How does a binder grip a surface where acidic side chains, basic side chains and small nonpolar patches lie close together? Charged groups give up water reluctantly, so each one covered needs a suitable partner. That is the problem posed by this site, a set of strands and loops on an invasion associated locus B family protein from Methylobacterium tardum.

The target sequence, possibly one domain of the protein: MRLSFAASLALALLTPAAHAAEQLKDEAVTIGPWQVEATYKGQKFEHCVMSRETTDGMNVRFTRDADGLDLSMSSAKWKLGRGKSYPVELAAGTSVLKAEVAASGNGVSVPIKDDRFLKSLKLADSLEVRGEGSTIQVALDKSAAGLDRLESCYTKNLAPTETNPFVAPSKKP

The starting binder, a nanobody of 113 residues: EVQLVESGGGVVQPGGSLRLSCVASRIDYILKRVAWYRQTPGNQRDWLATIFMDGSTKYADSVKGRFTVSRDNAKNTVYLQMNSLRPEDTALYYCRDKVFDYWGQGTLVTVSS

Predicted complex (target, then binder):
Amino acid sequence: MRLSFAASLALALLTPAAHAAEQLKDEAVTIGPWQVEATYKGQKFEHCVMSRETTDGMNVRFTRDADGLDLSMSSAKWKLGRGKSYPVELAAGTSVLKAEVAASGNGVSVPIKDDRFLKSLKLADSLEVRGEGSTIQVALDKSAAGLDRLESCYTKNLAPTETNPFVAPSKKP
Amino acid sequence: EVQLVESGGGVVQPGGSLRLSCVASRIDYILKRVAWYRQTPGNQRDWLATIFMDGSTKYADSVKGRFTVSRDNAKNTVYLQMNSLRPEDTALYYCRDKVFDYWGQGTLVTVSS
């Protein structure tokens, strides 16, 4: 709801819901081309995201949640078969991983579960997604710092929050 | 529009077992990465387990060793086997395909003596 006038009733105080999008996220952190932030549903932590846009308008996201790390990529230029999967090779430095990306509207996603490949994402200059006759290249500048921040974002938000009325909150948590 | 459909919920005594099933409402949608959640009244959903397309799995500590998630790709079905059930496992159980964020309506599991 939108506030009409100050002379209105206490109306501004009546519409909290859509504007309960005052849901607190951890402060987004910029690390080179990457934005790293936490996302909540209501007050409950959902996941952390490390994202960037490439110069050609592709959005690249690494999502860290309870079951691990997911890579997704989307572009307004793509028209993908709904419900389809596409075989690709993921290459970062000397590491190559065969995978299938799952199409979702104008985007694709794939879980990243191989620990050696995760390490390579931190060390390599670029990620290549090699399809049939086409290769997408994603720069990995500052990815080590970004991925480290992504993990600490997740673990920080996973830690139990204790509220004990008989103990003052820590001055420096 | 795709919805997931859970089944297999019911009433069981403590120590008992149940197997839940998760299917898609449309025959042309192949389940991708499927996660199970549960929800008690007045609370948010808690993640329990995930199974990936390749059959690998991950579990929340609270259910590890008691619950097993599995998939049958030929039937396009994901299962949650729940063993050694306790009263605190009483909840509405949901499956979710995390690639497209499709959810089911839930199936009720009641564990009572």

Numbering runs sequentially along each chain and follows no antibody scheme. Every structure and binding verdict here is computed, and none is measured. Each step alters the best design so far, called the reference, and is compared with it.

## Step 1: Two positions in CDR2

Suppose someone claims that F52D+S56G improves on the starting design. Do you agree? The prediction disagrees: binding gets worse.

In the binder's CDR2 loop, F52 rests against target D67, P111 and K113, while binder S56 hydrogen-bonds to that same lysine. The variant finds no dependable placement. Losing the ring or the hydroxyl could be responsible, but we cannot separate them.

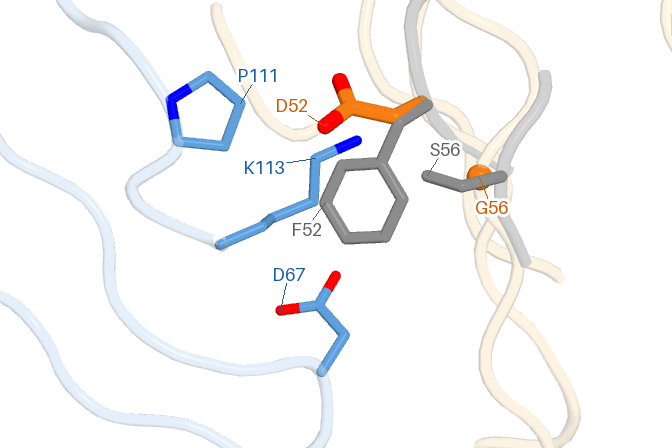
F52D+S56G laid onto the earlier pose, with old side chains gray, new ones orange, and target D67, P111 and K113 blue. Only one of the repeated predictions is pictured each time, with dashes for its possible hydrogen bonds; the text goes by what most predictions agree on, which may be fewer bonds.

## Step 2: Isoleucine and arginine

Does M53I+K58R make the nanobody bind better? No, predicted binding stays about the same, so we keep the reference.

Binder M53 has no steady partner, and isoleucine only grazes target E100. Binder K58 lies against target D67; arginine keeps that contact and adds a hydrogen bond to its backbone. Both CDR2 changes preserve chemical character, which may be why they matter little together.

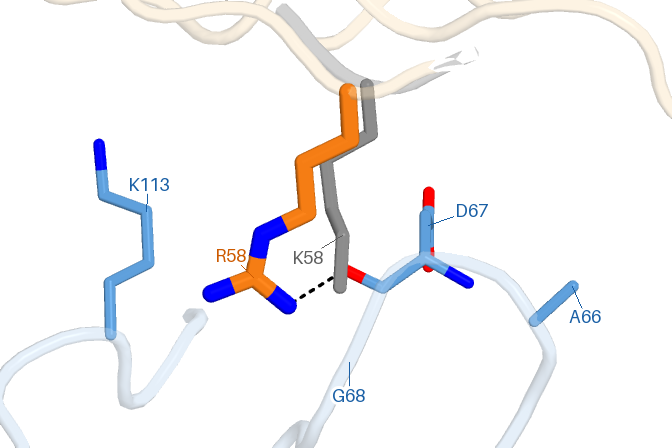
K58R beside target A66, D67, G68 and K113.

## Step 3: Tyrosine at 50

Is T50Y good or bad for binding? Bad, according to the prediction.

Binder T50, in CDR2, both touches and hydrogen-bonds to target D67. With tyrosine, the complex has no reliable arrangement. Tyrosine also offers a hydroxyl, but carries it beyond a bulky ring, probably too far out to serve the same purpose.

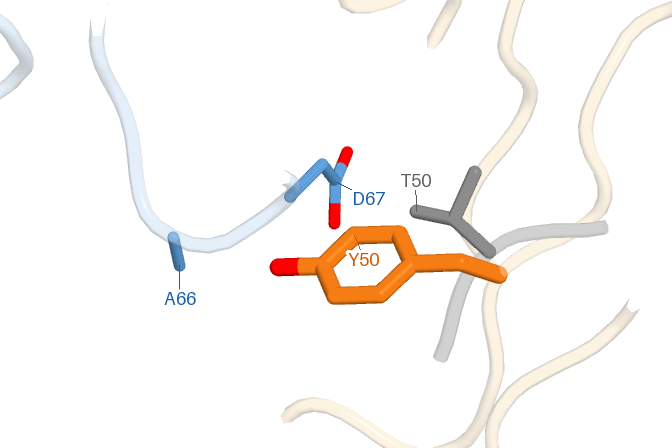
T50Y near target A66 and D67.

## Step 4: A hydroxyl and a carbon

Would you regret ordering F52Y+V99I? Probably, since binding is expected to weaken.

These changes enlarge binder F52, which meets target D67, P111 and K113, and binder V99 in CDR3, which meets target A102. The variant does not dock convincingly. Crowding at either position is plausible, though neither is tested alone.

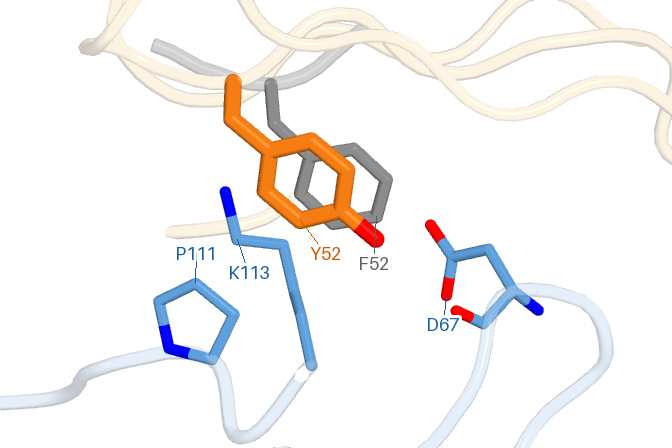
F52Y with target D67, P111 and K113.

## Step 5: Methionine at 50

Would you agree that T50M makes a better binder than the reference? The computed result says otherwise: it binds worse.

Methionine lacks the hydroxyl that binder T50 offers target D67, and no clear binding arrangement emerges. Since tyrosine also fares worse, we can infer that this spot prefers a short hydrogen-bond donor.

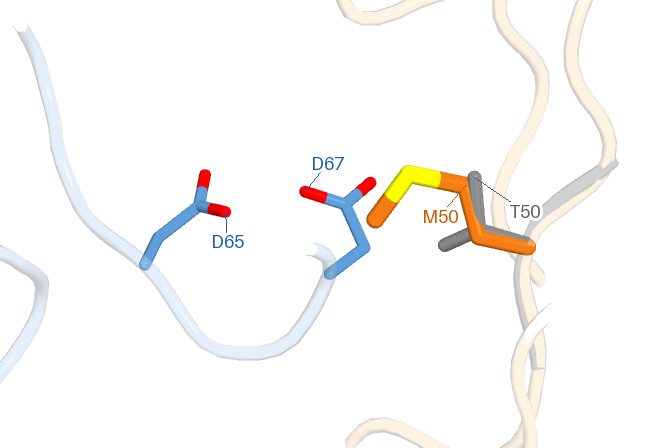
T50M laid onto the earlier pose, near target D65 and D67.

## Step 6: Serine and tryptophan

Does T50S+F52W strengthen binding? No, modelled binding goes down.

Serine keeps the hydroxyl that binder T50 presents to target D67 but drops a methyl group. Tryptophan enlarges the ring facing target D67, P111 and K113. The variant's placement is uncertain, and either change might spoil a close fit.

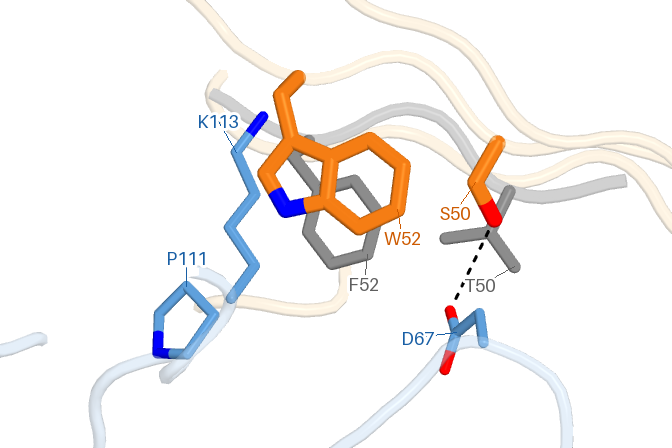
T50S+F52W alongside target D67, P111 and K113.

## Step 7: A longer acid

Good or bad for binding, then: D54E? The prediction calls it bad, and the starting design remains our reference.

Binder D54, in CDR2, forms a salt bridge with target K113. Glutamate has the same charge, yet the variant settles into no trustworthy position. Reach apparently matters as well as charge.

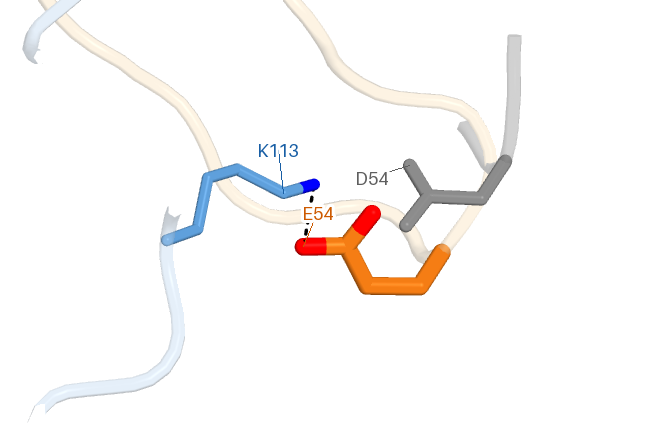
D54E next to target K113.

## Step 8: Tyrosine in CDR1

Is R33Y an order you would regret? No, it improves predicted binding and becomes the reference.

Binder R33 makes salt bridges with target D67 and D70. Tyrosine instead hydrogen-bonds to target D70 and lies against both it and target P111.

The whole nanobody also shifts. Binder M53 reaches target P111, and binder R96 and K98 gain salt bridges with target D65 and D70, respectively. Binder F52 and K98 stop pressing against target D67. A ring with a polar tip seems to suit an acid beside a proline, although the rearrangement may share the credit.

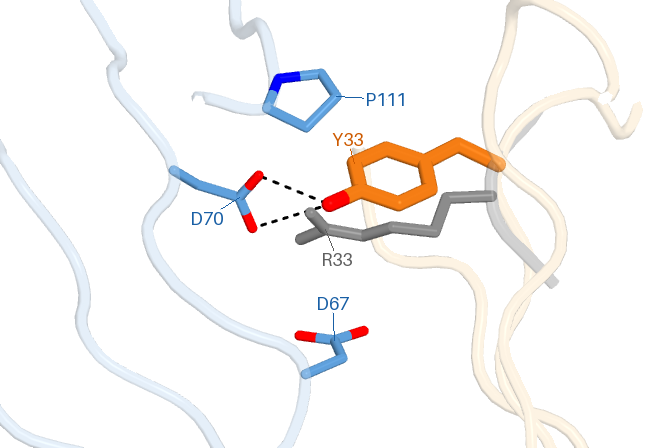
R33Y among target D67, D70 and P111.

## Step 9: An acid in CDR3

Someone proposes that D101Y beats the new reference. Agree or disagree? Disagree, as the two are predicted to be about equal, and the change is left behind.

Binder D101 sits near target E46, a like charge. Tyrosine removes that pairing, touches target H47 and T63, and hydrogen-bonds to target D70. Elsewhere, binder I30 meets target G83, binder Y37 hydrogen-bonds to target D65, and binder K98 gains a backbone hydrogen bond with target S109. These added contacts do not explain the level result.

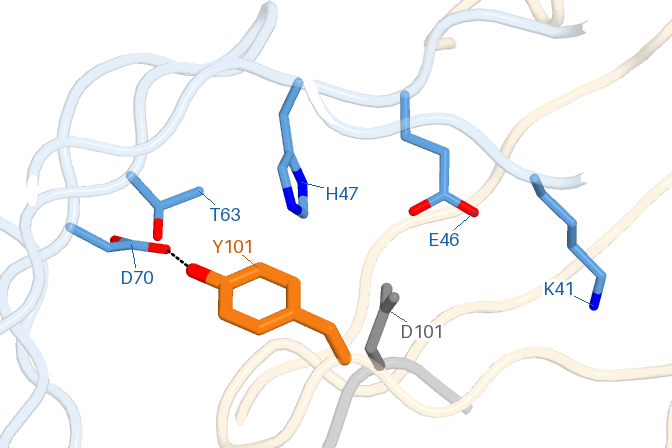
D101Y with target K41, E46, H47, T63 and D70.

## Step 10: Threonine at 30

Does I30T help the nanobody bind? Yes, computed binding goes up, and we carry the change forward.

Binder I30, in CDR1, only brushes target G83, and threonine makes no lasting contact at all. Its neighbor, binder Y29, now settles against that glycine. The benefit may therefore be indirect, with a smaller, more polar residue letting the loop sit differently.

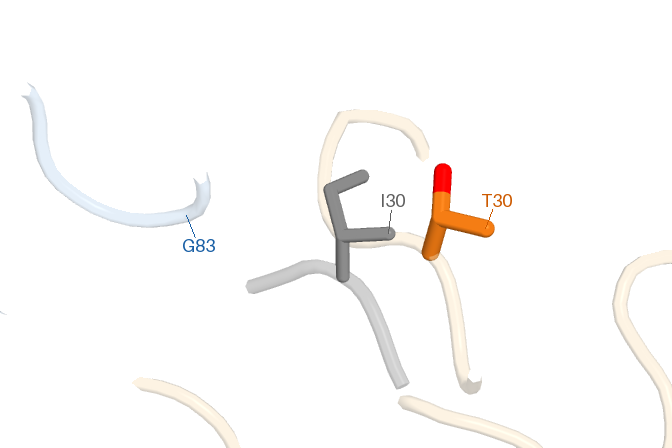
I30T near target G83.

## Step 11: Changes in two loops

Is K58R+F100N good or bad for binding? Good, by prediction, and both changes join the reference.

Binder K58 by now hydrogen-bonds to the backbone of target D67. Arginine keeps that bond while its packing moves from target D67 to K113. In CDR3, binder F100 leans on target R82 and S104, whereas asparagine retains only the serine contact.

Because K58R appears in step 2 without benefit, it is tempting to credit F100N. But the surrounding design differs, so neither change is isolated.

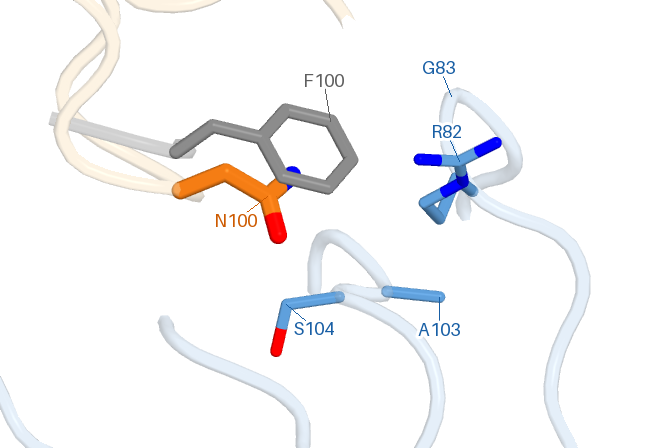
F100N beside target R82, G83, A103 and S104.

## Step 12: Methionine and histidine

Would you be sorry to have ordered Y33M+K98H? Very likely, because predicted binding is far worse.

Binder Y33 engages target D70 and P111, while binder K98, in CDR3, forms salt bridges with target D65, D67 and D70. Methionine has neither ring nor hydroxyl, and histidine is shorter than lysine and mostly uncharged at neutral pH. No well-defined complex results, plausibly because the acidic cluster loses partners, though we cannot divide the blame.

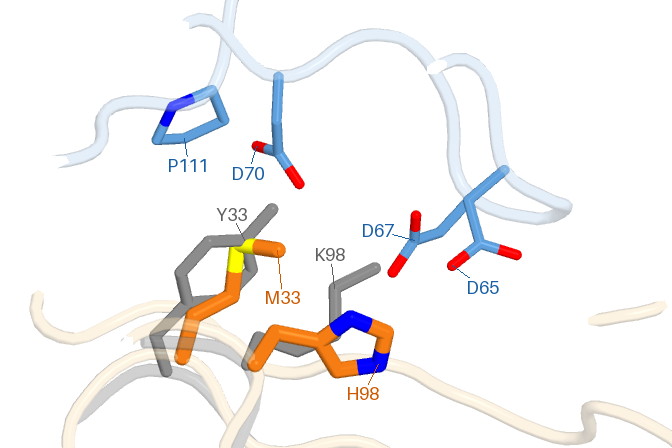
Y33M+K98H laid onto the earlier pose, with target D65, D67, D70 and P111.

## Step 13: Lysine at 53

Do you accept the claim that M53K outdoes the reference? The prediction rejects it: binding is far worse.

Binder M53 now nestles against target E100 and A102. Lysine trades this for a salt bridge with the glutamate. Meanwhile, binder Y33 loses its packing against target D70, and binder N100 exchanges packing for a hydrogen bond at target S104. Perhaps the salt bridge cannot repay the cost of pulling a charge out of water, which would fit the earlier tolerance of nonpolar isoleucine.

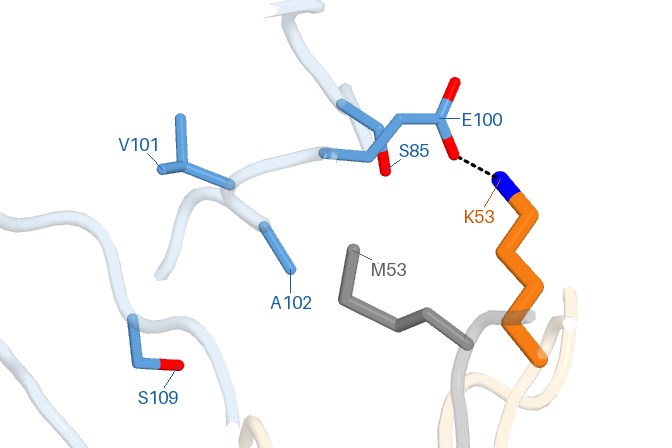
M53K amid target S85, E100, V101, A102 and S109.

## Step 14: Proline in CDR1

Does K32P make for tighter binding? Yes, binding is predicted to improve, and this variant becomes the reference.

Binder K32 hydrogen-bonds to target S85 and forms a salt bridge with target E100. Proline gives up both and merely skims target A102. Next door, however, binder Y33 gains hydrogen bonds to the backbone of target S109 and V110, along with packing against that serine. Target D70 loses its packing with binder Y33 and its salt bridge with binder K98.

Proline restricts backbone motion, so it may hold the loop in a shape that presents the tyrosine well.

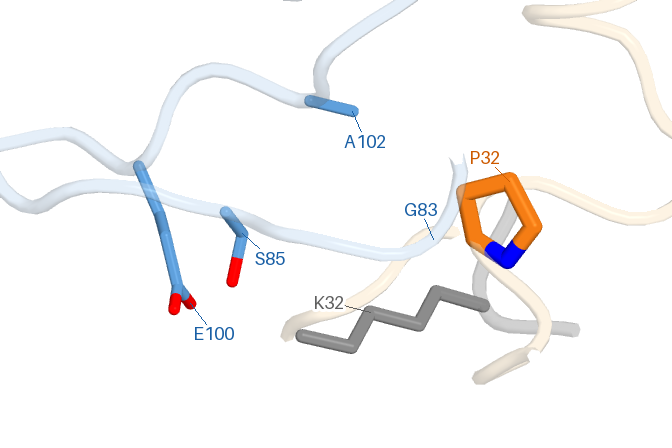
K32P with target G83, S85, E100 and A102.

## Step 15: Asparagine at 30

Is T30N good or bad for binding? Neither, as modelled binding is about unchanged, and threonine stays.

Binder T30 hardly reaches target G83, while asparagine hydrogen-bonds to its backbone. Such a bond may simply replace one with water, giving little net gain.

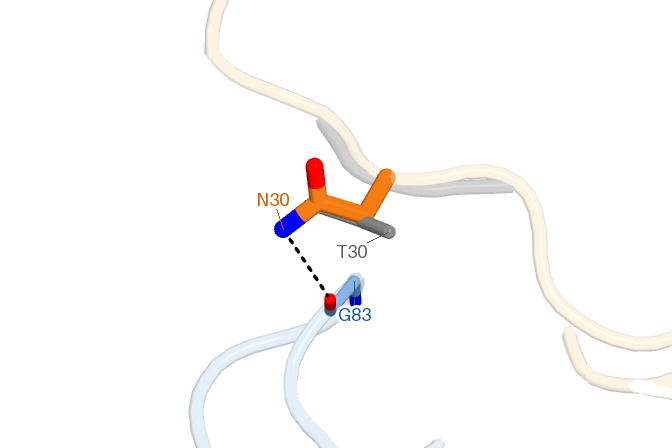
T30N next to target G83.

## What does this target want?

The best design carries I30T+K32P+R33Y+K58R+F100N. It is predicted to bind far better than the start, with a confidently modelled interface.

Its sequence is: EVQLVESGGGVVQPGGSLRLSCVASRIDYTLPYVAWYRQTPGNQRDWLATIFMDGSTRYADSVKGRFTVSRDNAKNTVYLQMNSLRPEDTALYYCRDKVNDYWGQGTLVTVSS

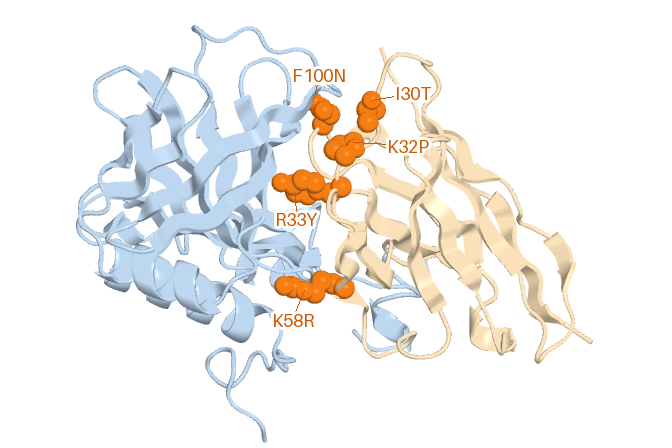
The whole final complex, with the target pale blue, the binder pale orange, and side chains that differ from the start as orange spheres.

At the target's acidic cluster, the predictions favor a mixture of partners. Binder K98 supplies positive charge to target D65 and D67, while binder T50 offers the latter a short hydroxyl and binder R58 bonds to its backbone. Binder Y33 provides a polar-tipped ring that links target D70 with the strand at S109, V110 and P111.

Around target K113, they favor keeping the binder's F52 ring, short D54 acid and S56 hydroxyl. Near target A102, they favor nonpolar binder M53 and V99. Binder Y29 and N100 cover the target loops around R82 and S104, with a small polar residue at binder position 30 and proline at 32 apparently helping indirectly. In the binder framework, W47 meets target A66 and D67, and binder Q44 and D46 meet target K44, though no step tests these.

The predictions discourage longer side chains at binder positions 50 and 54, lysine at 53, and replacing Y33 and K98 together. Every variant replacing binder F52 also fares worse, though always with a second change. Above all, they favor judging a new salt bridge or hydrogen bond by the packing that it preserves or costs.